A phenylalanine set in a loop is the most distinctive residue of this site on an FG-GAP repeat protein from Alphaproteobacteria. Around it, helices supply polar side chains, and strands offer a mixture of hydrophobic, polar and charged ones.

Target sequence: MRYLFVFLALAFVLPGPAPAQSSNAAQWLADREIAQACGGPGTFDTGGIIERDLTGDGRDDLILSHEAIRCASGGRSGFCGAQVCSVLIFVRDGDLMVEKTNMLGGGVSVSVDRSPVISGYGHGGGRWSIRWTGSAFR

The binder is a nanobody of 118 residues, starting from this sequence: QGQLVESGGGLVQPGGSLRLSCADAGDSFSSYLLAWYRQAPGKERELVARINLNGNAAYADFVKGRFTISRDNAKSTLYLQMNSLKPEDTAMYYCARQDFESPPTTYWGQGTRVTVSA

Here is the predicted structure of the unmutated complex.
């Protein structure tokens, strides 16, 4: 009887419909990035996981900013330099999240517009902004 | 900034090995995040491996310990050692370098072809 409950629990890894919005795919990617960044456990601080419709298709896409990773070992992500860290942007395509951007940056934010602008700073403090073009962020 | 030039691709039998190289003629190689990507016919480009400035590596799940990324900063060269090759590994392989300028830019090589067939 106890093993039947364990067997049934394997069938139910699904995202909640609630506004808490870290979809199973987004959380899986975030956890993978932490494991790779830290070589072990860690967390994302506030603002490091951004789930927004970036392409205008009504489905949330994903930004992961390594600047917000805190490794349990006490360090920063291994994919940080002195001033900037990896920023990954994934676009939802059906049941998949497809990596569209892997860049360096910091202070990443997304405008409130329906065609949002993603912005931040680069090494040396200069500002950048990018937007979905239909196939890539530019 | 220099151009990235991949080499070492070719035809190999399943279970075989190849070593890809990516030479960077630029003068700041040691300051970059580096990666290998691949693109199979009809598929999107996908990350294979990446390596930070200190030599710490991360791999896509499909690699499963078969590939090793490394960098030689003295020679300005990125490597991918590919072992236990499978037909599914058939693709164009690209090296990538992330520039620290503003706006941030990823630079790509022209690619080297890997074909794994019986």
């Amino acid at each position: 009887m106890r093993y039947l409950f364990v067997f049934l629990a394997l069938a139910f890894v699904l995202p909640g419909p609630a506004p808490a919005q870290s979809s199973n795919a987004a959380q899986w990617l975030a956890d993978r990035e932490i494991a790779q960044a830290c070589g072990g456990p860690g967390t994302f601080d506030t603002g490091g996981i951004i789930e927004r419709d970036l392409t205008g298709d009504g489905r949330d896409d994903l930004i992961l900013s390594h600047e917000a990773i805190r490794c349990a070992s006490g360090g920063r992500s291994g994919f940080c330099g002195a001033q900037v860290c990896s920023v990954l942007i994934f676009v939802r395509d059906g049941d998949l999240m497809v990596e569209k951007t892997n860049m360096l940056g910091g202070g990443v934010s997304v405008s409130v517009d329906r065609s949002p602008v993603i912005s931040g700073y680069g090494h040396g403090g200069g500002r950048w902004s990018i937007r979905w073009t239909g196939s890539a962020f530019r | 900034q220099g151009q990235l030039v991949e080499s070492g691709g070719g035809l190999v039998q399943p279970g075989g090995s190849l070593r890809l190289s990516c030479a960077d003629a630029g003068d700041s190689f040691s300051s970059y995040l580096l990666a290998w990507y691949r693109q199979a016919p009809g598929k999107e480009r996908e990350l294979v491996a990446r390596i930070n400035l200190n030599g710490n590596a991360a791999y896509a799940d499909f690699v499963k310990g078969r590939f090793t990324i490394s960098r030689d900063n003295a020679k300005s060269t990125l490597y991918l050692q590919m072992n236990s090759l499978k037909p599914e590994d058939t693709a164009m392989y690209y090296c990538a370098r992330q520039d620290f300028e503003s706006p941030p830019t990823t630079y790509w090589g022209q690619g080297t072809r890997v074909t794994v067939s019986a």

Both chains are numbered sequentially, with no antibody numbering scheme. All structures here are models, and every effect on binding is computed from them rather than measured. Each design applies one or more swaps to the baseline, the best binder so far.

Problem: What does N52F, in the binder's CDR2, do to the interface?

Solution: The modelled interface deteriorates. N52 hydrogen-bonds to the backbone of target G78 and rests against target G78 and F79. Phenylalanine cannot make that bond, which may explain the loss, although the design has no reliable pose to inspect.

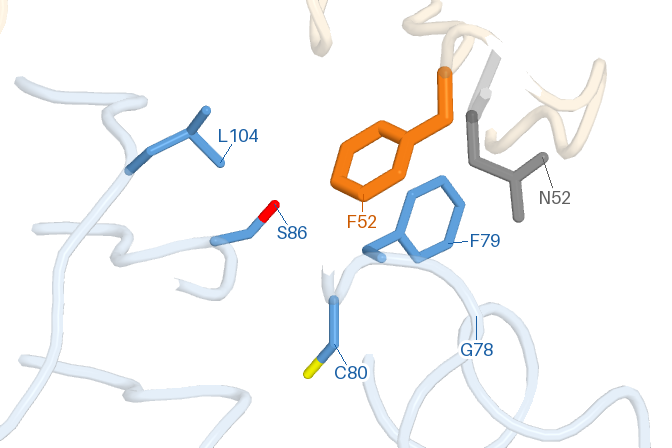
N52F beside target G78, F79 and C80, with the old side chain gray, the new one orange and target residues blue. Throughout, dashed lines are the polar contacts of just the one model drawn; the description keeps to bonds found in a majority of the models.

Problem: How does Y59F, also in CDR2, compare with the baseline?

Solution: It is predicted to be about neutral. Binder residue 59 hydrogen-bonds to target Q36 through its backbone both before and after, so the tyrosine hydroxyl appears dispensable. Binder P104 picks up a contact with target L104, but the swap is not kept.

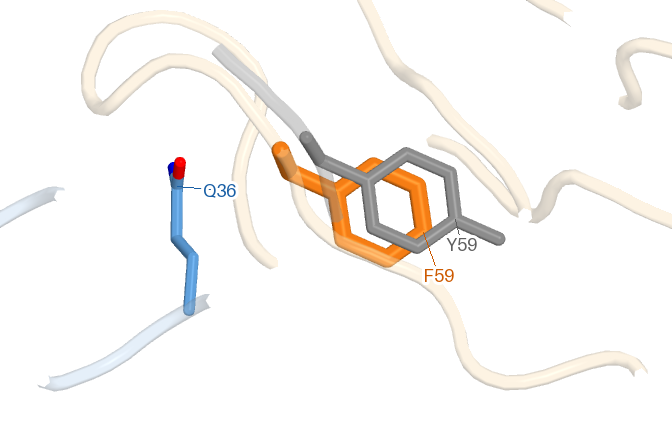
Y59F next to target Q36.

Problem: What follows from combining R50S and I51A in CDR2?

Solution: The pair is disfavored by the calculation. R50 forms a salt bridge with target E33, hydrogen-bonds to target Q36 and lies against target F79, which I51 only grazes. The new contacts are uncertain. A short, neutral serine cannot replace the salt bridge, but the alanine may contribute too.

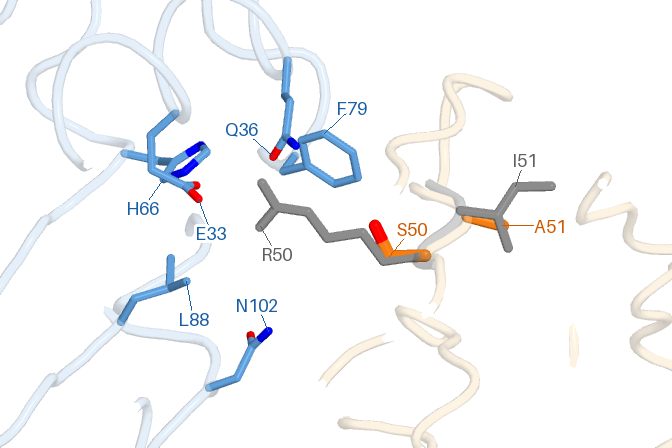
R50S and I51A laid onto the baseline pose, near target E33, Q36 and F79.

Problem: A design pairs L33Y in CDR1 with P104H in CDR3. How does it fare?

Solution: It gives a predicted loss. Binder L33 meets target L104, while binder P104 sits against target M103 and W128. Larger, more polar rings may suit these hydrophobic surfaces poorly, but neither is placed with confidence, and their effects cannot be separated.

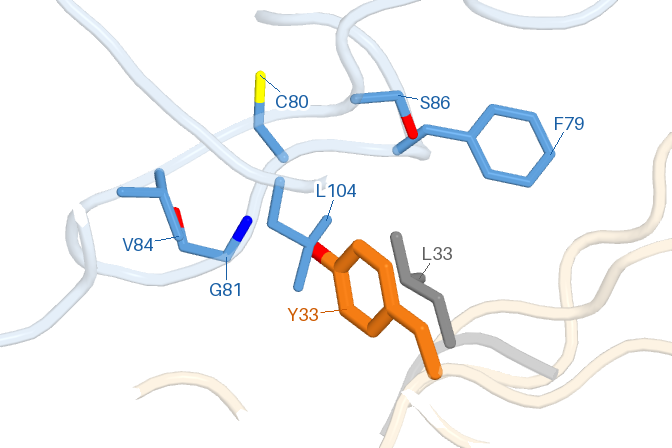
L33Y among target F79, V84, S86 and L104.

Problem: What happens with N56S in CDR2 and F100W in CDR3?

Solution: Together they are predicted to be deleterious. In the baseline, N56 just brushes target F79, and F100 leans on target H123. The bigger tryptophan ring might be hard to accommodate, though without a dependable pose or separate swaps the cause stays open.

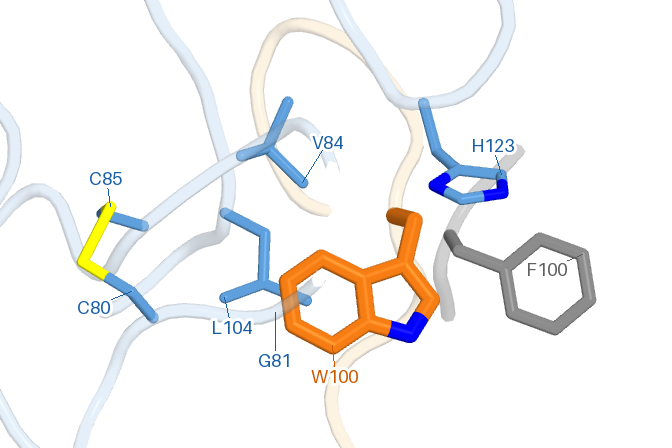
F100W overlaid on the baseline pose, with target V84, L104 and H123.

Problem: How does the calculation treat R50A in CDR2 with T106I in CDR3?

Solution: It disfavors them. Alanine lacks the charge and reach with which R50 engages target E33, Q36 and F79. Isoleucine lacks the hydroxyl that T106 offers to the backbone of target N102. Either missing interaction could matter, and the model does not settle where the new side chains lie.

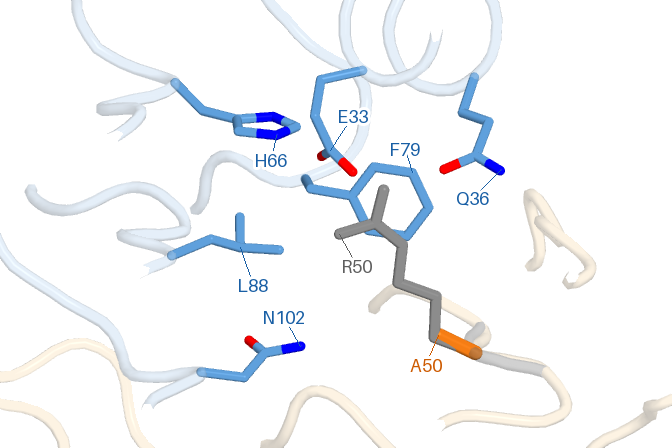
R50A superimposed on the baseline pose, with target E33, Q36 and F79.

Problem: What is the effect of Q98R alone, in CDR3?

Solution: The result is a predicted loss. Q98 hydrogen-bonds to both the backbone and the side chain of target N102, and lies against that residue and target M103. Arginine's placement is unclear, but its side chain is longer and cannot accept hydrogen bonds, so it probably cannot copy the amide's fit.

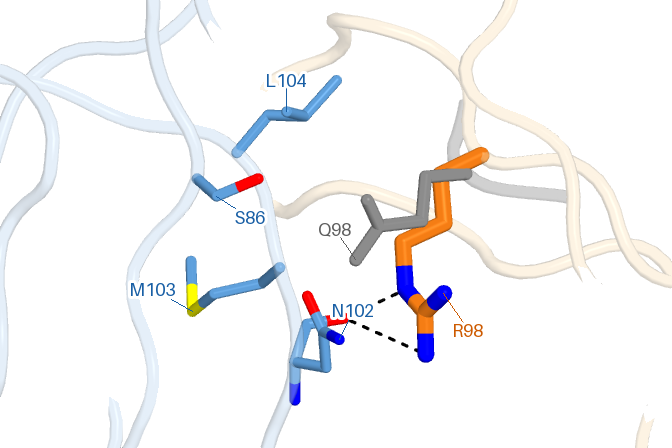
Q98R near target S86, N102, M103 and L104.

Problem: Suppose Q98L is combined with L33S in CDR1. How does the interface respond?

Solution: The modelled interface deteriorates, and no trustworthy pose emerges. Leucine cannot reproduce the hydrogen bonds from Q98 to target N102, while serine offers target L104 less hydrophobic surface than L33 does. This fits a need for the glutamine amide without isolating it.

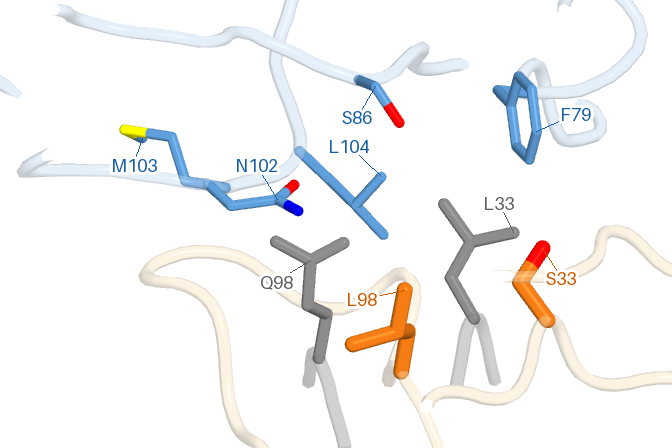
Q98L and L33S with target F79, N102 and L104.

Problem: How does N52V in CDR2 turn out?

Solution: Valine is predicted to be deleterious, and its contacts are unresolved. It is close to asparagine in size but, like phenylalanine, has no side-chain group to bond with the backbone of target G78. Two quite different nonpolar replacements now lose, suggesting that this hydrogen bond matters.

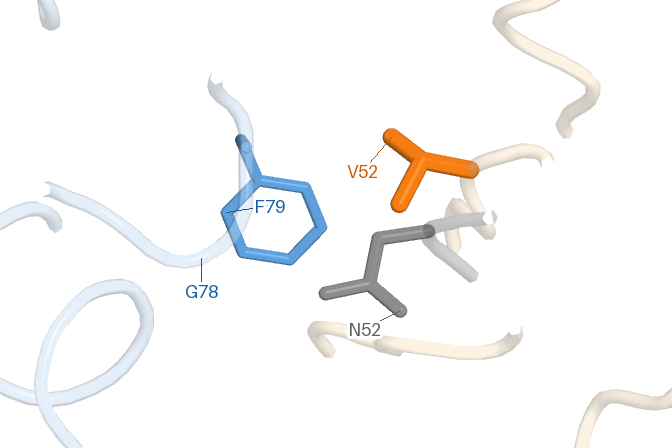
N52V beside target G78 and F79.

Problem: What comes of L33S in CDR1 together with R50N in CDR2?

Solution: This design is disfavored by the calculation. Asparagine is polar but cannot inherit the salt bridge from R50 to target E33, and serine gives up the leucine that meets target L104. Both are plausible costs, though the model is too uncertain to show either.

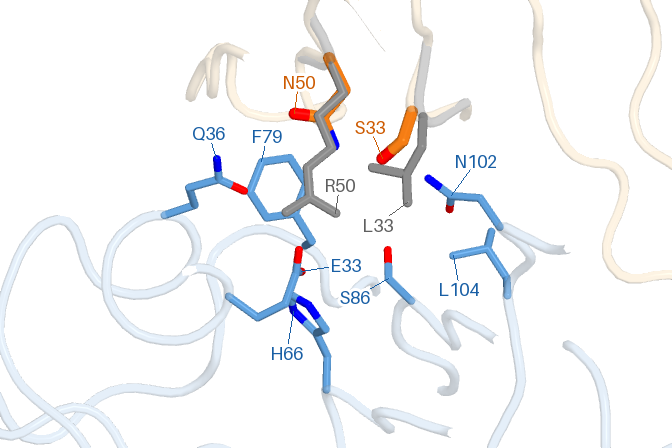
R50N and L33S laid onto the baseline pose, with target E33, Q36, F79 and L104.

Problem: What does N56G, in CDR2, do by itself?

Solution: The modelled interface improves, and this design becomes the baseline. Like the asparagine, G56 only skims target F79, while binder P104 gains a contact with target L104. These contacts do not explain the result, since the neutral Y59F design gains the same one. Glycine may let CDR2 turn with less strain.

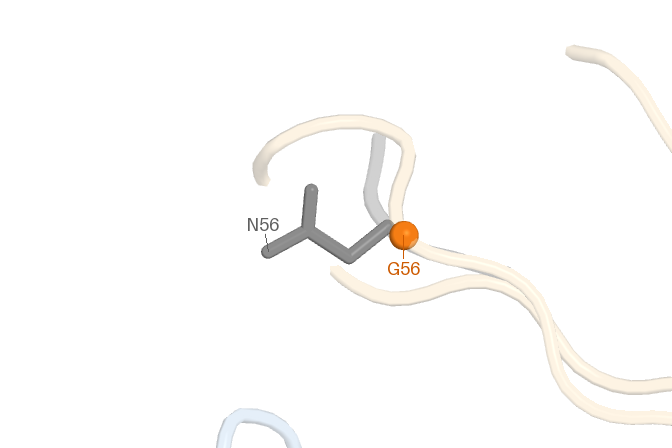
N56G, with no target residue close enough to be drawn.

Problem: How do P104L and T106Q, both in CDR3, compare with the G56 baseline?

Solution: They bring a large predicted gain, and both join G56 in the baseline. Beforehand, binder P104 contacts target L104, G122 and W128, and T106 by now scarcely reaches target N102. Afterward, the new leucine lies against target M103 and W128, and Q106 rests on target N102. Leucine plausibly suits the methionine and tryptophan surface, while glutamine reaches farther than threonine, but neither can be credited alone.

Other contacts shift as well. Binder F100 leaves target H123 and gains target C80, and binder E101 now meets that histidine. Binder L33 loses target L104, and binder S102 loses a hydrogen bond to the backbone of target G126. The benefit may therefore involve a resettling of CDR3.

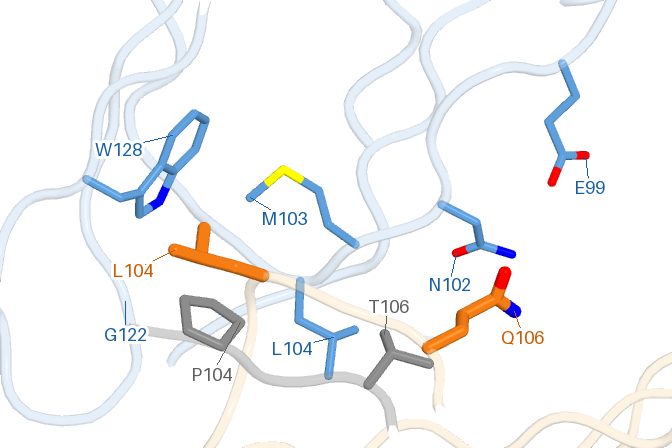
P104L and T106Q with target N102, M103, L104 and W128.

Problem: What do F100Q and P103L in CDR3 do to this baseline?

Solution: The modelled interface deteriorates sharply. F100 nestles against target C80, G81, V84 and L104. P103 also lies on target L104, and their backbones share a hydrogen bond. Neither replacement can be located reliably. Glutamine may be too polar for the ring's patch, and removing proline may loosen the backbone pairing.

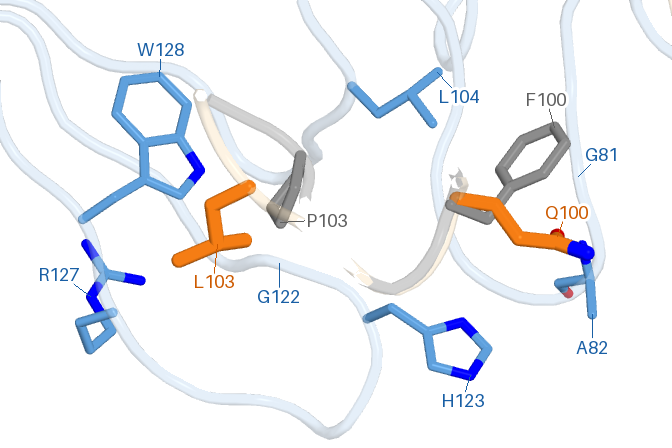
F100Q and P103L near target G81, L104, H123 and W128.

Problem: How does the single swap L33V in CDR1 fare?

Solution: It is strongly disfavored by the calculation. In this baseline, L33 rests against target F79. Valine is also hydrophobic, but it is shorter and branches nearer the backbone, so it may fall short of the ring. No firm pose is available to confirm that.

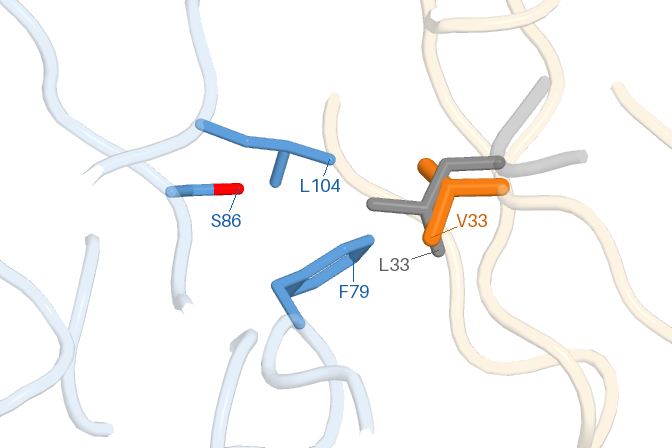
L33V with target F79, S86 and L104.

Problem: What results when N52F in CDR2 accompanies Q106S in CDR3?

Solution: A large predicted loss results, with the new contacts undetermined. N52 still bonds to the backbone of target G78 and touches target F79, while Q106 meets target N102. Phenylalanine again removes the bonding amide, and serine may be too short. N52F loses alone on the starting binder, but its share here is unknown.

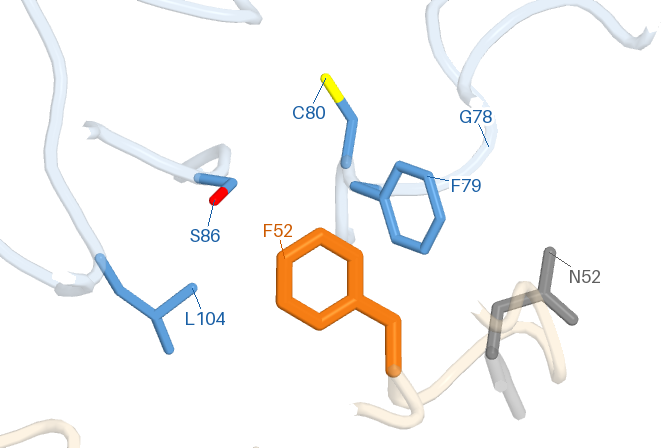
N52F near target G78, F79, C80 and S86.

Problem: How does a design with R50Y in CDR2 and P103Q in CDR3 compare?

Solution: It is predicted to be highly deleterious. R50 pairs with target E33 and lies on target F79, while P103 holds target L104 through packing and a backbone hydrogen bond. Tyrosine removes the charge and glutamine the proline's rigidity. Either could be responsible, as the design's pose remains in doubt.

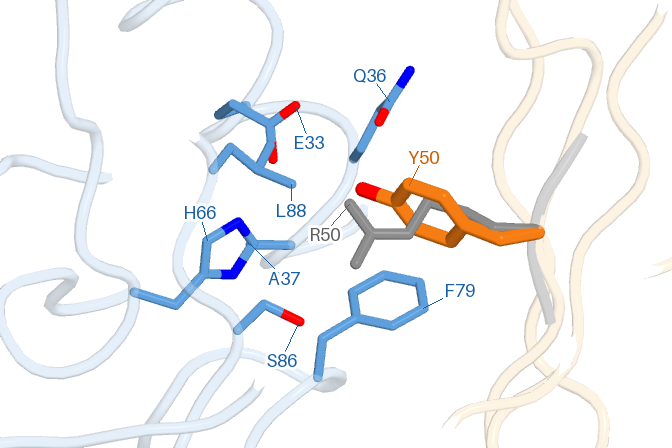
R50Y overlaid on the baseline pose, with target E33, Q36, H66 and F79.

The best design overall carries N56G, P104L and T106Q: QGQLVESGGGLVQPGGSLRLSCADAGDSFSSYLLAWYRQAPGKERELVARINLNGGAAYADFVKGRFTISRDNAKSTLYLQMNSLKPEDTAMYYCARQDFESPLTQYWGQGTRVTVSA

It shows a large predicted gain over the start, and its interface is modelled with moderate confidence.

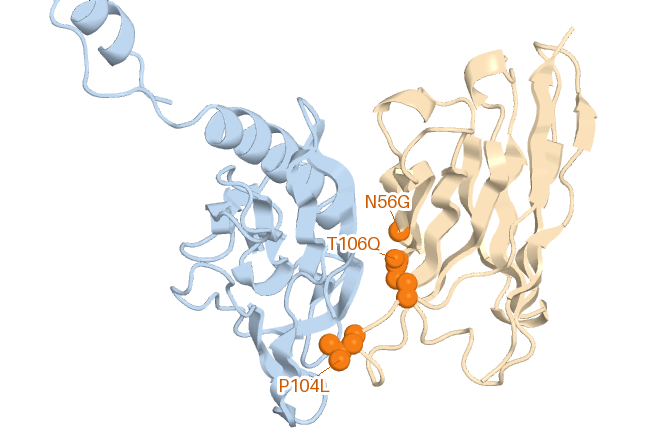
The whole final complex, with the target pale blue, the binder pale orange and the side chains that differ from the start as orange spheres.

For this target, the predictions favor a binder that surrounds target F79 while satisfying nearby polar groups. That means leucine at binder position 33, asparagine at 52 for the backbone of target G78, and probably arginine at 50 for target E33, though R50 is never swapped alone. Glycine is favored at binder position 56, perhaps for loop shape.

In CDR3, the predictions favor Q98 for hydrogen bonds to target N102, and hydrophobic F100 and rigid P103 around target L104. They also favor binder L104 on target M103 and W128, together with the long, polar Q106 on target N102. Apart from Q98, this evidence comes from paired swaps. In the framework, binder Y37 hydrogen-bonds to target E99 and N102, and binder E44 forms a salt bridge with target K100 while lying near the like-charged target D93, but neither position is tested.

The calculations argue most directly against nonpolar side chains at binder position 52, arginine at 98 and shortening L33 to valine. Less directly, they disfavor giving up the charge of R50, the phenyl ring of F100 or the constraint of P103.